# Fitting a nanobody to a helical surface of a methyltransferase domain

The surface covered by this nanobody consists of two short helical stretches, the loop between them and a few flanking residues. It mixes hydrophobic side chains with polar and charged ones, and belongs to an N6 adenine-specific DNA methyltransferase N-terminal domain-containing protein from Streptococcaceae. All structures and binding effects described here were computed, and none was measured.

Target sequence: MNNSKLPIFQSNDINISNEVNMVWSIANTLRGAYRADKYRDVIIPLFVIARLEAALLPTKQSVVEAYAKNQNTPKQVLESISGYKYYNASKFTLKNLLDEPDNIKTNFESYLEGYSNRVQDILKSLNLAPKSI

Starting nanobody: QVQLVESGGGLVQAGGSLRLSCTASGRTSSIIVMAWFRQAPGKEREFLATVRWDNGRAYYMDSVKGRFTISRDKGKNTVYLQMDSLKPEDTAVYYCTAYVPGSSNPQYWGQGTQVTVSS

Structure prediction before any mutation:
Amino acid sequence: MNNSKLPIFQSNDINISNEVNMVWSIANTLRGAYRADKYRDVIIPLFVIARLEAALLPTKQSVVEAYAKNQNTPKQVLESISGYKYYNASKFTLKNLLDEPDNIKTNFESYLEGYSNRVQDILKSLNLAPKSI
Amino acid sequence: QVQLVESGGGLVQAGGSLRLSCTASGRTSSIIVMAWFRQAPGKEREFLATVRWDNGRAYYMDSVKGRFTISRDKGKNTVYLQMDSLKPEDTAVYYCTAYVPGSSNPQYWGQGTQVTVSS
């Protein structure tokens, strides 16, 4: 008996399966960019990151546009645009990292730096802060 | 593409209240958020509060939380700033701004309205 399966929610396994497939595609592409011992530290939190991003996607482009135009835009305004108490101002998404597989490590690290301070605390606790990679 | 007009500024005694209004015209359906800033003489422009247009959720600077309330009326294309417990240091020109996606200039400004708080 294997009870390590994810809890079944009303939202169906299809949405979870698509997110898992995207995470594994990124993980496989990152495999060659990190040392084996560091790779484990990167892949374990990818599911947490994917769930944080999924909430932000509908408003991400508007945040990126506001930040690109004025990097001094108040964090509360960027949070208001995102609709959450956090945001990501990087042009990268998890999915578009796959567009440049040869640059994925650099682009992934840039992606992580785009998260607001509340998420940076989460990344630090997962050993994913840009300085710990 | 979006025009903003502030109103409701004036002279008020310390401890008093004032309500600012900002009415948007033009392509207002694209507005994502509206915000209030202020600028006192000799100081940099300061963010105060912002409201998300679709659901009315408000975000504040700590310095004004509890004294200032931002709200919006979508039917009137108007954002408000209710200012209570006013202090002389609240004296400034108050500016309304709106954020609009998909533009080379994603932020529009009003001309400002003067608020003067006497002691």

Residues are numbered sequentially along each chain, without an antibody numbering scheme. Each variant was built from and compared with the template, meaning the best design up to that point.

## 1. Arg52 to Leu

Replacing the nanobody's Arg52 with Leu caused a large predicted loss. In the template, this CDR2 arginine hydrogen-bonded to the backbone of target Ser80 and Ile81 and packed against Gly83. Leucine's side chain cannot donate hydrogen bonds, which may explain why the variant had no reliable binding pose.

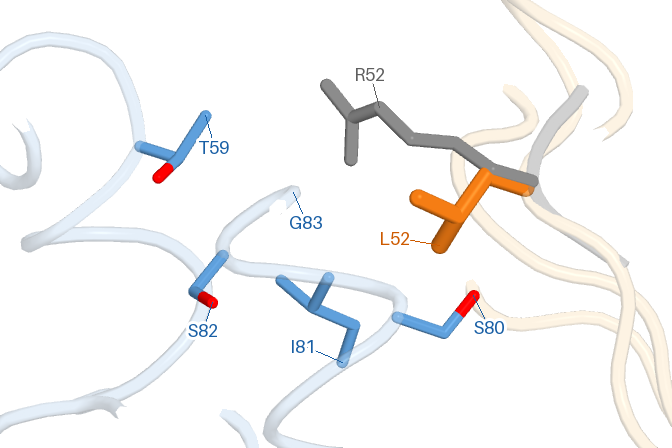
Arg52 to Leu is overlaid on the template's pose near Ser80, Ile81 and Gly83, with the old side chain gray, the new one orange and target residues blue. In every panel, a dashed line is a polar contact in that particular model; the discussion ignores those that don't recur across predictions.

## 2. Val33 to Thr and Ser104 to Gly

With Val33 changed to Thr and Ser104 to Gly, the variant scored far below the template. Val33 in CDR1 had packed against target Ser80 and Ile81, while the backbone of Ser104 in CDR3 had hydrogen-bonded to target Lys69. Threonine adds polarity and glycine adds flexibility. Either could have been responsible, and no dependable pose emerged to distinguish them.

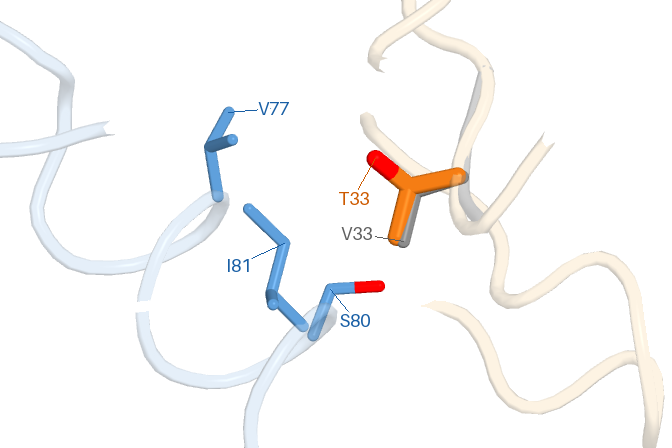
Val33 to Thr is overlaid on the template's pose beside target Val77, Ser80 and Ile81.

## 3. Tyr99 to Ile

Changing Tyr99 to Ile sharply reduced predicted binding. This CDR3 tyrosine had rested against target Val77 and Ile81, and without it the nanobody could not be placed with confidence. Isoleucine is hydrophobic, but probably lacked the ring's reach and flat face.

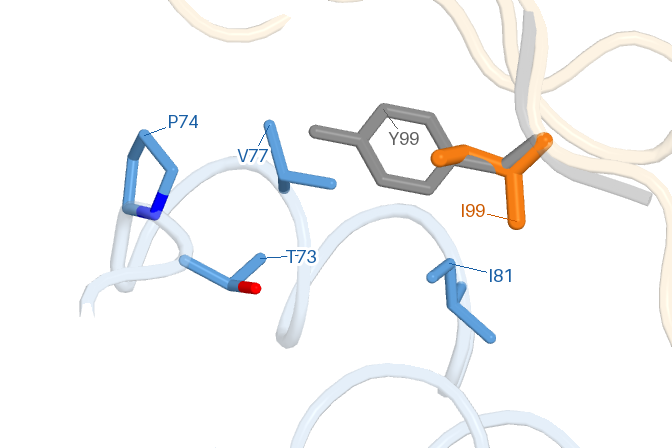
Tyr99 to Ile is shown in the template's pose with target Thr73, Pro74, Val77 and Ile81.

## 4. Pro101 to Thr and Pro106 to Ala

Replacing Pro101 with Thr and Pro106 with Ala gave a predicted gain, and this variant became the template. Pro101 had only grazed target Ser62 and Glu65, whereas Thr101 hydrogen-bonded to Ser62. Pro106 had packed against target Lys69, whereas Ala106 lay against Glu65.

Elsewhere, the nanobody's Asn105 gained a hydrogen bond to Lys69, its Gly102 lost a backbone hydrogen bond to Glu65, and its Tyr59 stopped packing on target Glu79. Removing two rigid prolines may have let CDR3 settle differently, but neither replacement could be credited separately.

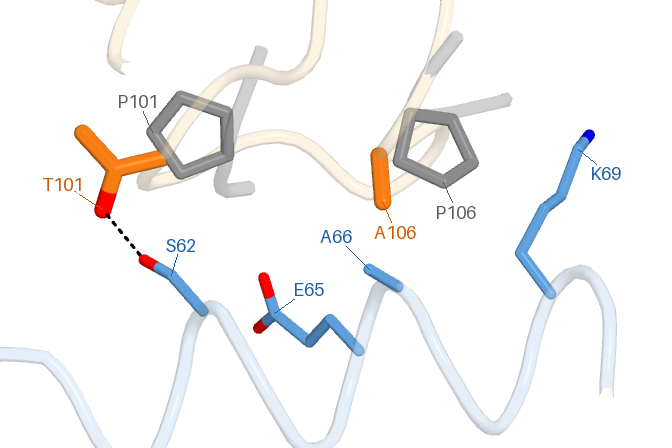
Pro101 to Thr and Pro106 to Ala are shown with target Ser62, Glu65, Ala66 and Lys69.

## 5. Val33 to Ala and Ser103 to Ala

The variant carrying Val33 to Ala and Ser103 to Ala was predicted to bind much more weakly. Ala33 only brushed target Ser80 and Ile81, where valine had packed, and Ala103 in CDR3 lost serine's faint contact with target Glu65. A new backbone hydrogen bond between the nanobody's Arg52 and Ser80, and renewed packing of its Tyr59 on Glu79, did not compensate. Lost bulk at position 33 was the likelier cause, although it was not tested alone.

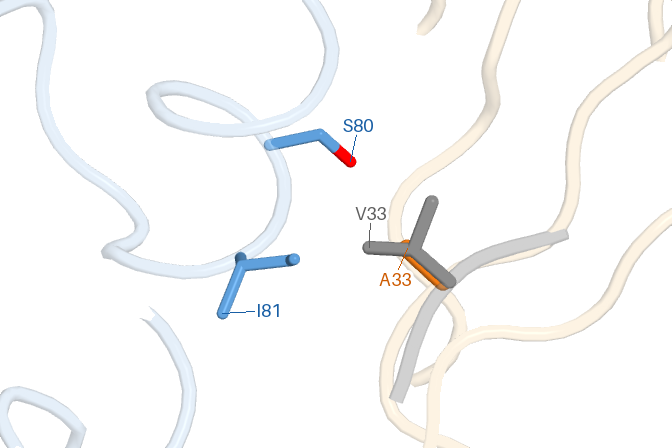
Val33 to Ala is shown beside target Ser80 and Ile81.

## 6. Val51 to Leu and Tyr99 to Val

Changing Val51 to Leu together with Tyr99 to Val had a strongly negative predicted effect. Val51 in CDR2 had made only marginal contact with target Ser80, but Tyr99 in this template packed against target Ala66, Thr73, Val77 and Ile81. The variant's pose was uncertain. Valine was probably too short to span that patch, though Leu51 may also have contributed.

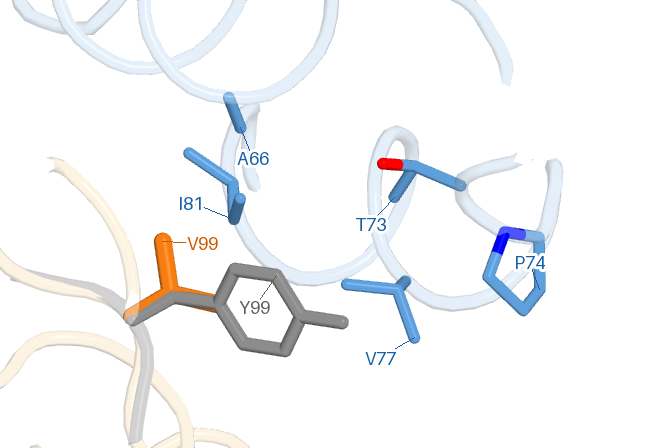
Tyr99 to Val is overlaid on the template's pose near target Ala66, Thr73, Val77 and Ile81.

## 7. Tyr99 to Pro

Replacing Tyr99 with Pro produced a large predicted loss. No convincing complex was obtained once the tyrosine's packing on target Ala66, Thr73, Val77 and Ile81 was removed. Proline reaches much less far and constrains the backbone, so it may have disturbed both the packing and the shape of CDR3.

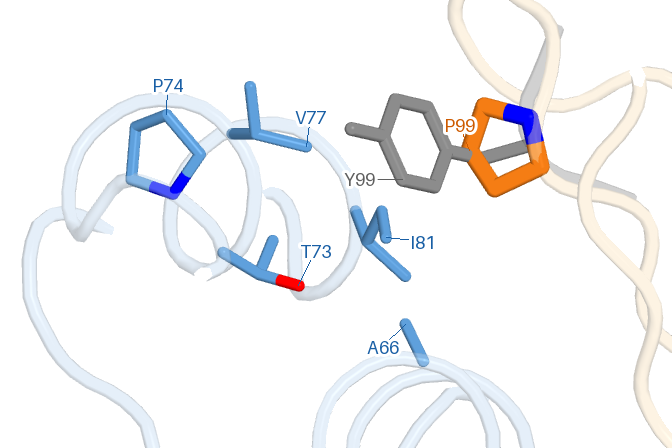
Tyr99 to Pro is shown in the template's pose with target Ala66, Thr73, Val77 and Ile81.

## 8. Thr101 to Gln

When Thr101 was changed to Gln, predicted binding was essentially unchanged, and threonine was retained. The hydrogen bond to target Ser62 gave way to a glancing contact. That bond therefore seemed dispensable, and was unlikely to explain the gain in variant 4 by itself.

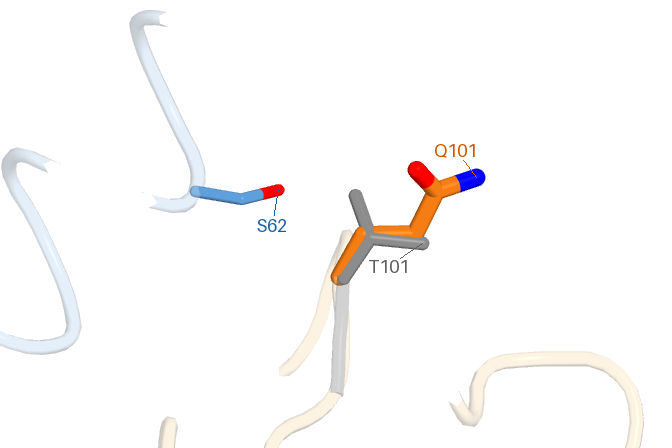
Thr101 to Gln is shown beside target Ser62.

## 9. Arg57 to Ile

With Arg57 replaced by Ile, the variant scored about level with the template and was not adopted. This CDR2 arginine had initially hydrogen-bonded to the backbone of target Gly83, but by now only skimmed it. Isoleucine made no persistent target contact, while the nanobody's Tyr59 regained its packing on Glu79. Unlike Arg52, this arginine apparently contributed little.

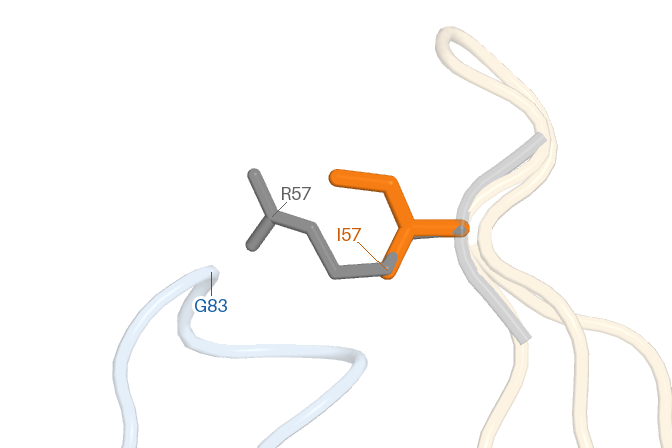
Arg57 to Ile is shown near target Gly83.

## 10. Tyr99 to Asp and Gly102 to Ile

Combining Tyr99 to Asp with Gly102 to Ile greatly reduced predicted binding and left the pose unresolved. Aspartate put a short, charged side chain where the ring had covered target Ala66, Thr73, Val77 and Ile81, probably a poor match for that largely nonpolar patch. Isoleucine may also have crowded the CDR3 position where glycine had lightly touched target Glu65.

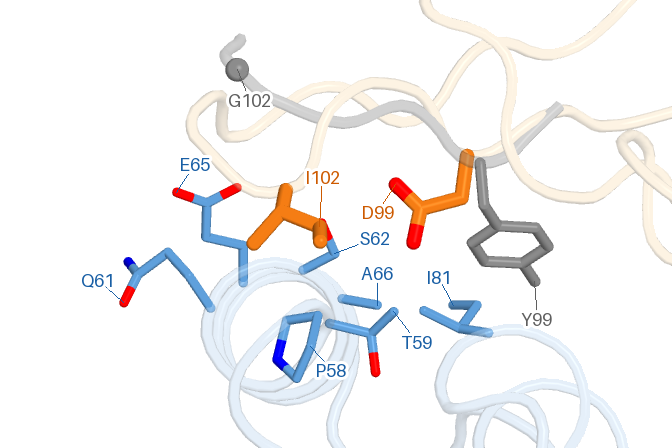
Tyr99 to Asp and Gly102 to Ile are overlaid on the template's pose near target Ser62, Glu65, Ala66 and Ile81.

## 11. Gln107 to Glu

Changing Gln107 to Glu improved predicted binding, and the variant became the new template. Glutamine at this CDR3 position had just reached target Lys69, and glutamate made similarly light contacts with Lys69, Asn70 and Thr73. The two side chains are nearly the same size, so attraction between the new negative charge and the lysine was a plausible explanation, although no salt bridge was seen.

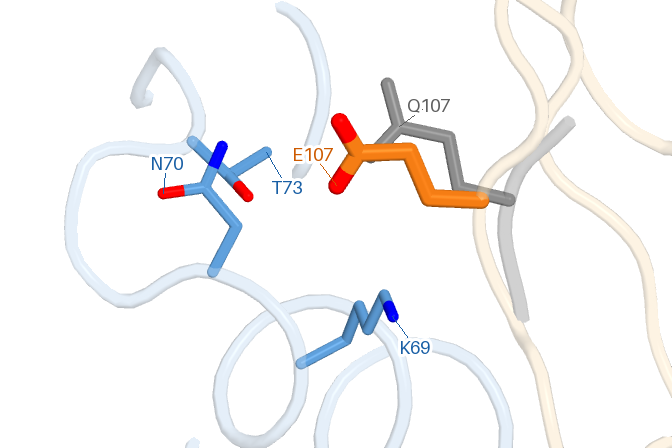
Gln107 to Glu is shown with target Lys69, Asn70 and Thr73.

## 12. Thr50 to Phe and Tyr99 to Trp

Replacing Thr50 with Phe and Tyr99 with Trp gave a variant that scored far below the template. Thr50 in CDR2 had lightly contacted target Gln76, Val77 and Ser80, while Tyr99 now packed on Thr73, Val77 and Ile81. No trustworthy pose was found. Two larger side chains may have overfilled the space around Val77, but the pairing left open whether tryptophan alone would fit.

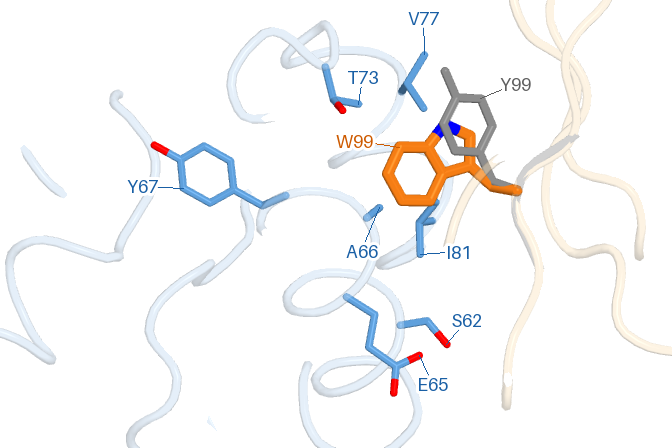
Tyr99 to Trp is overlaid on the template's pose near target Ala66, Thr73, Val77 and Ile81.

## 13. Tyr99 to Leu and Asn105 to Asp

The predicted effect of Tyr99 to Leu with Asn105 to Asp was strongly negative. Tyrosine had packed on target Thr73, Val77 and Ile81, and asparagine had hydrogen-bonded to target Lys69. Aspartate could in principle pair with that lysine, but the variant had no well-defined pose in which to check. Loss of the ring was a likely cause, leaving the effect of Asp105 unknown.

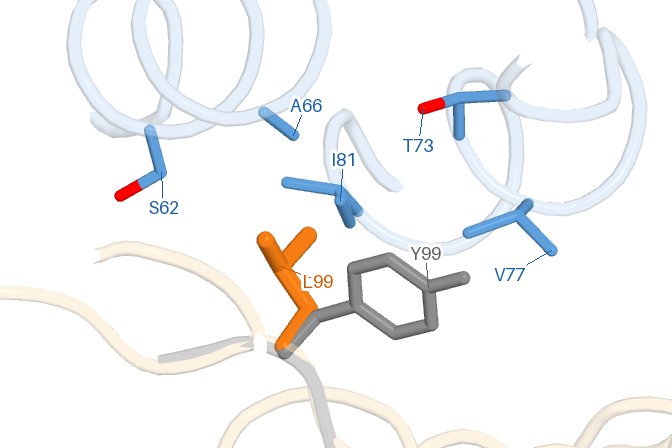
Tyr99 to Leu is shown in the template's pose with target Thr73, Val77 and Ile81.

## 14. Tyr99 to Val and Ala106 to Leu

With Tyr99 changed to Val and Ala106 to Leu, the nanobody was predicted to bind far more weakly. Valine again replaced the ring lying on target Thr73, Val77 and Ile81, while leucine added bulk where alanine had fitted against Glu65. The placement was unreliable, as in variant 6, which cast suspicion on their shared Val99 without clearing Leu106.

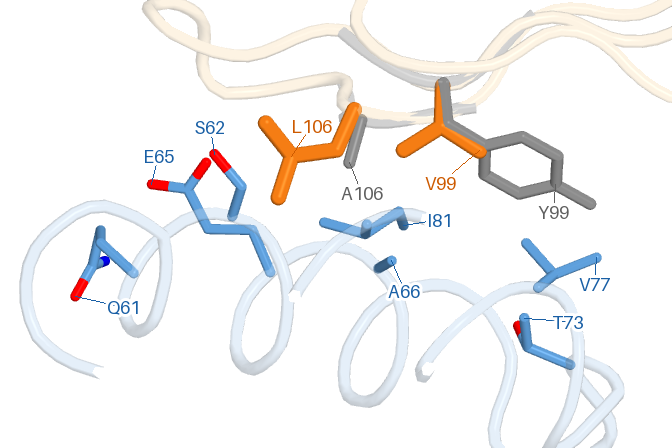
Tyr99 to Val and Ala106 to Leu are overlaid on the template's pose near target Glu65, Thr73, Val77 and Ile81.

## 15. Glu107 to Met

Changing Glu107 to Met led to a large predicted loss. Methionine still brushed target Lys69 and Asn70 but no longer Thr73, and the nanobody's Tyr99 gained packing on target Ala66. These small shifts did not account for the size of the loss. Removing the negative charge near Lys69 may have mattered more.

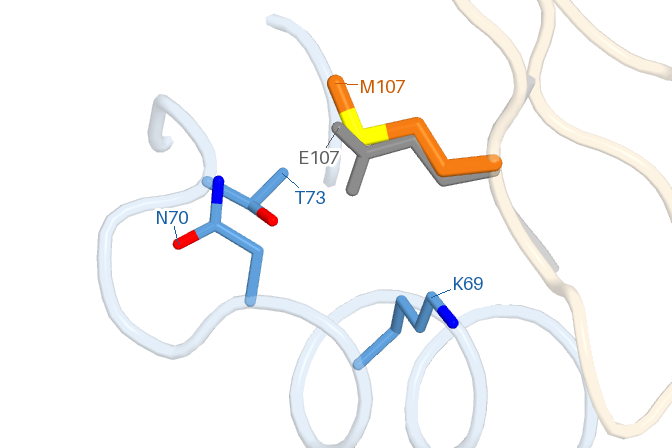
Glu107 to Met is shown with target Lys69, Asn70 and Thr73.

## 16. Arg52 to Met

Replacing Arg52 with Met markedly reduced predicted binding. Methionine packed against target Ser80, but arginine's hydrogen bonds to the backbone of Ser80 and Ile81 were gone. Taken with variant 1, this suggested that hydrophobic contact could not substitute for hydrogen-bond donors at the end of this helix.

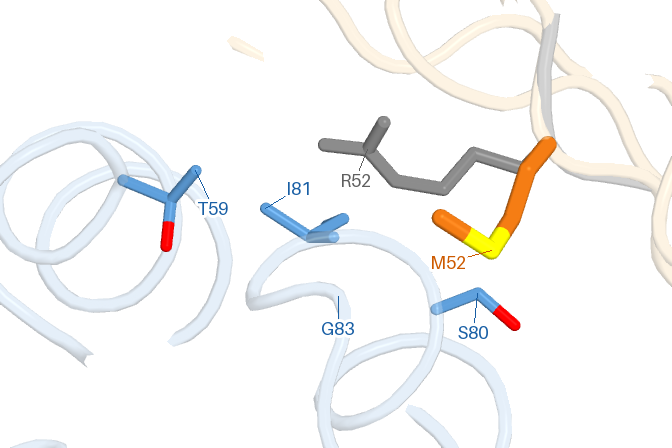
Arg52 to Met is shown near target Ser80, Ile81 and Gly83.

## 17. Glu107 to Thr

When Glu107 was replaced by Thr, the variant scored below the template. The shorter, neutral side chain kept only a faint contact with target Lys69, losing those with Asn70 and Thr73. Glutamate had thus outperformed three uncharged residues, consistent with a benefit from charge, although the contacts did not explain why threonine cost less than methionine.

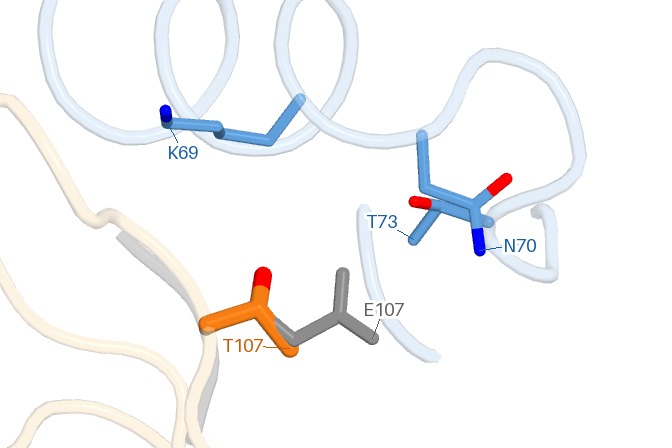
Glu107 to Thr is shown with target Lys69, Asn70 and Thr73.

## The resulting design and what the target favors

The best design was variant 11, which carried Pro101 to Thr, Pro106 to Ala and Gln107 to Glu. It was predicted to bind much more tightly than the starting nanobody, with moderate confidence in the modelled interface.

Final nanobody: QVQLVESGGGLVQAGGSLRLSCTASGRTSSIIVMAWFRQAPGKEREFLATVRWDNGRAYYMDSVKGRFTISRDKGKNTVYLQMDSLKPEDTAVYYCTAYVTGSSNAEYWGQGTQVTVSS

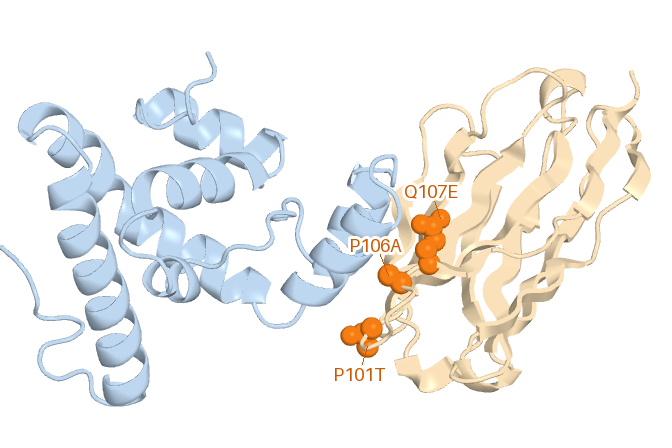
The whole final complex is shown with the target pale blue, the nanobody pale orange and side chains that differ from the start as orange spheres.

The predictions favored broad nonpolar coverage of target Val77 and Ile81. The nanobody's Tyr99 lay across both, and every variant lacking it fared much worse, although only Ile and Pro were tested alone. Val33 packed on Ser80 and Ile81, and both pairs of replacements that altered it scored poorly. The nanobody's Ile32, Phe37, Phe47 and Tyr59 extended the packing over target Ile81, Pro74, Gln76 and Val77, but were never varied.

Around this patch, the predictions favored polar partners: Arg52 for the backbone of target Ser80 and Ile81, and acidic Glu107 near target Lys69, which also hydrogen-bonded to Asn105. Thr101 and Ala106 together were preferred to two prolines, while position 101 also accepted Gln and position 57 accepted Ile. The changes to avoid, by these predictions, were removing the ring at 99, putting a hydrophobic residue at 52 and neutralizing the charge at 107.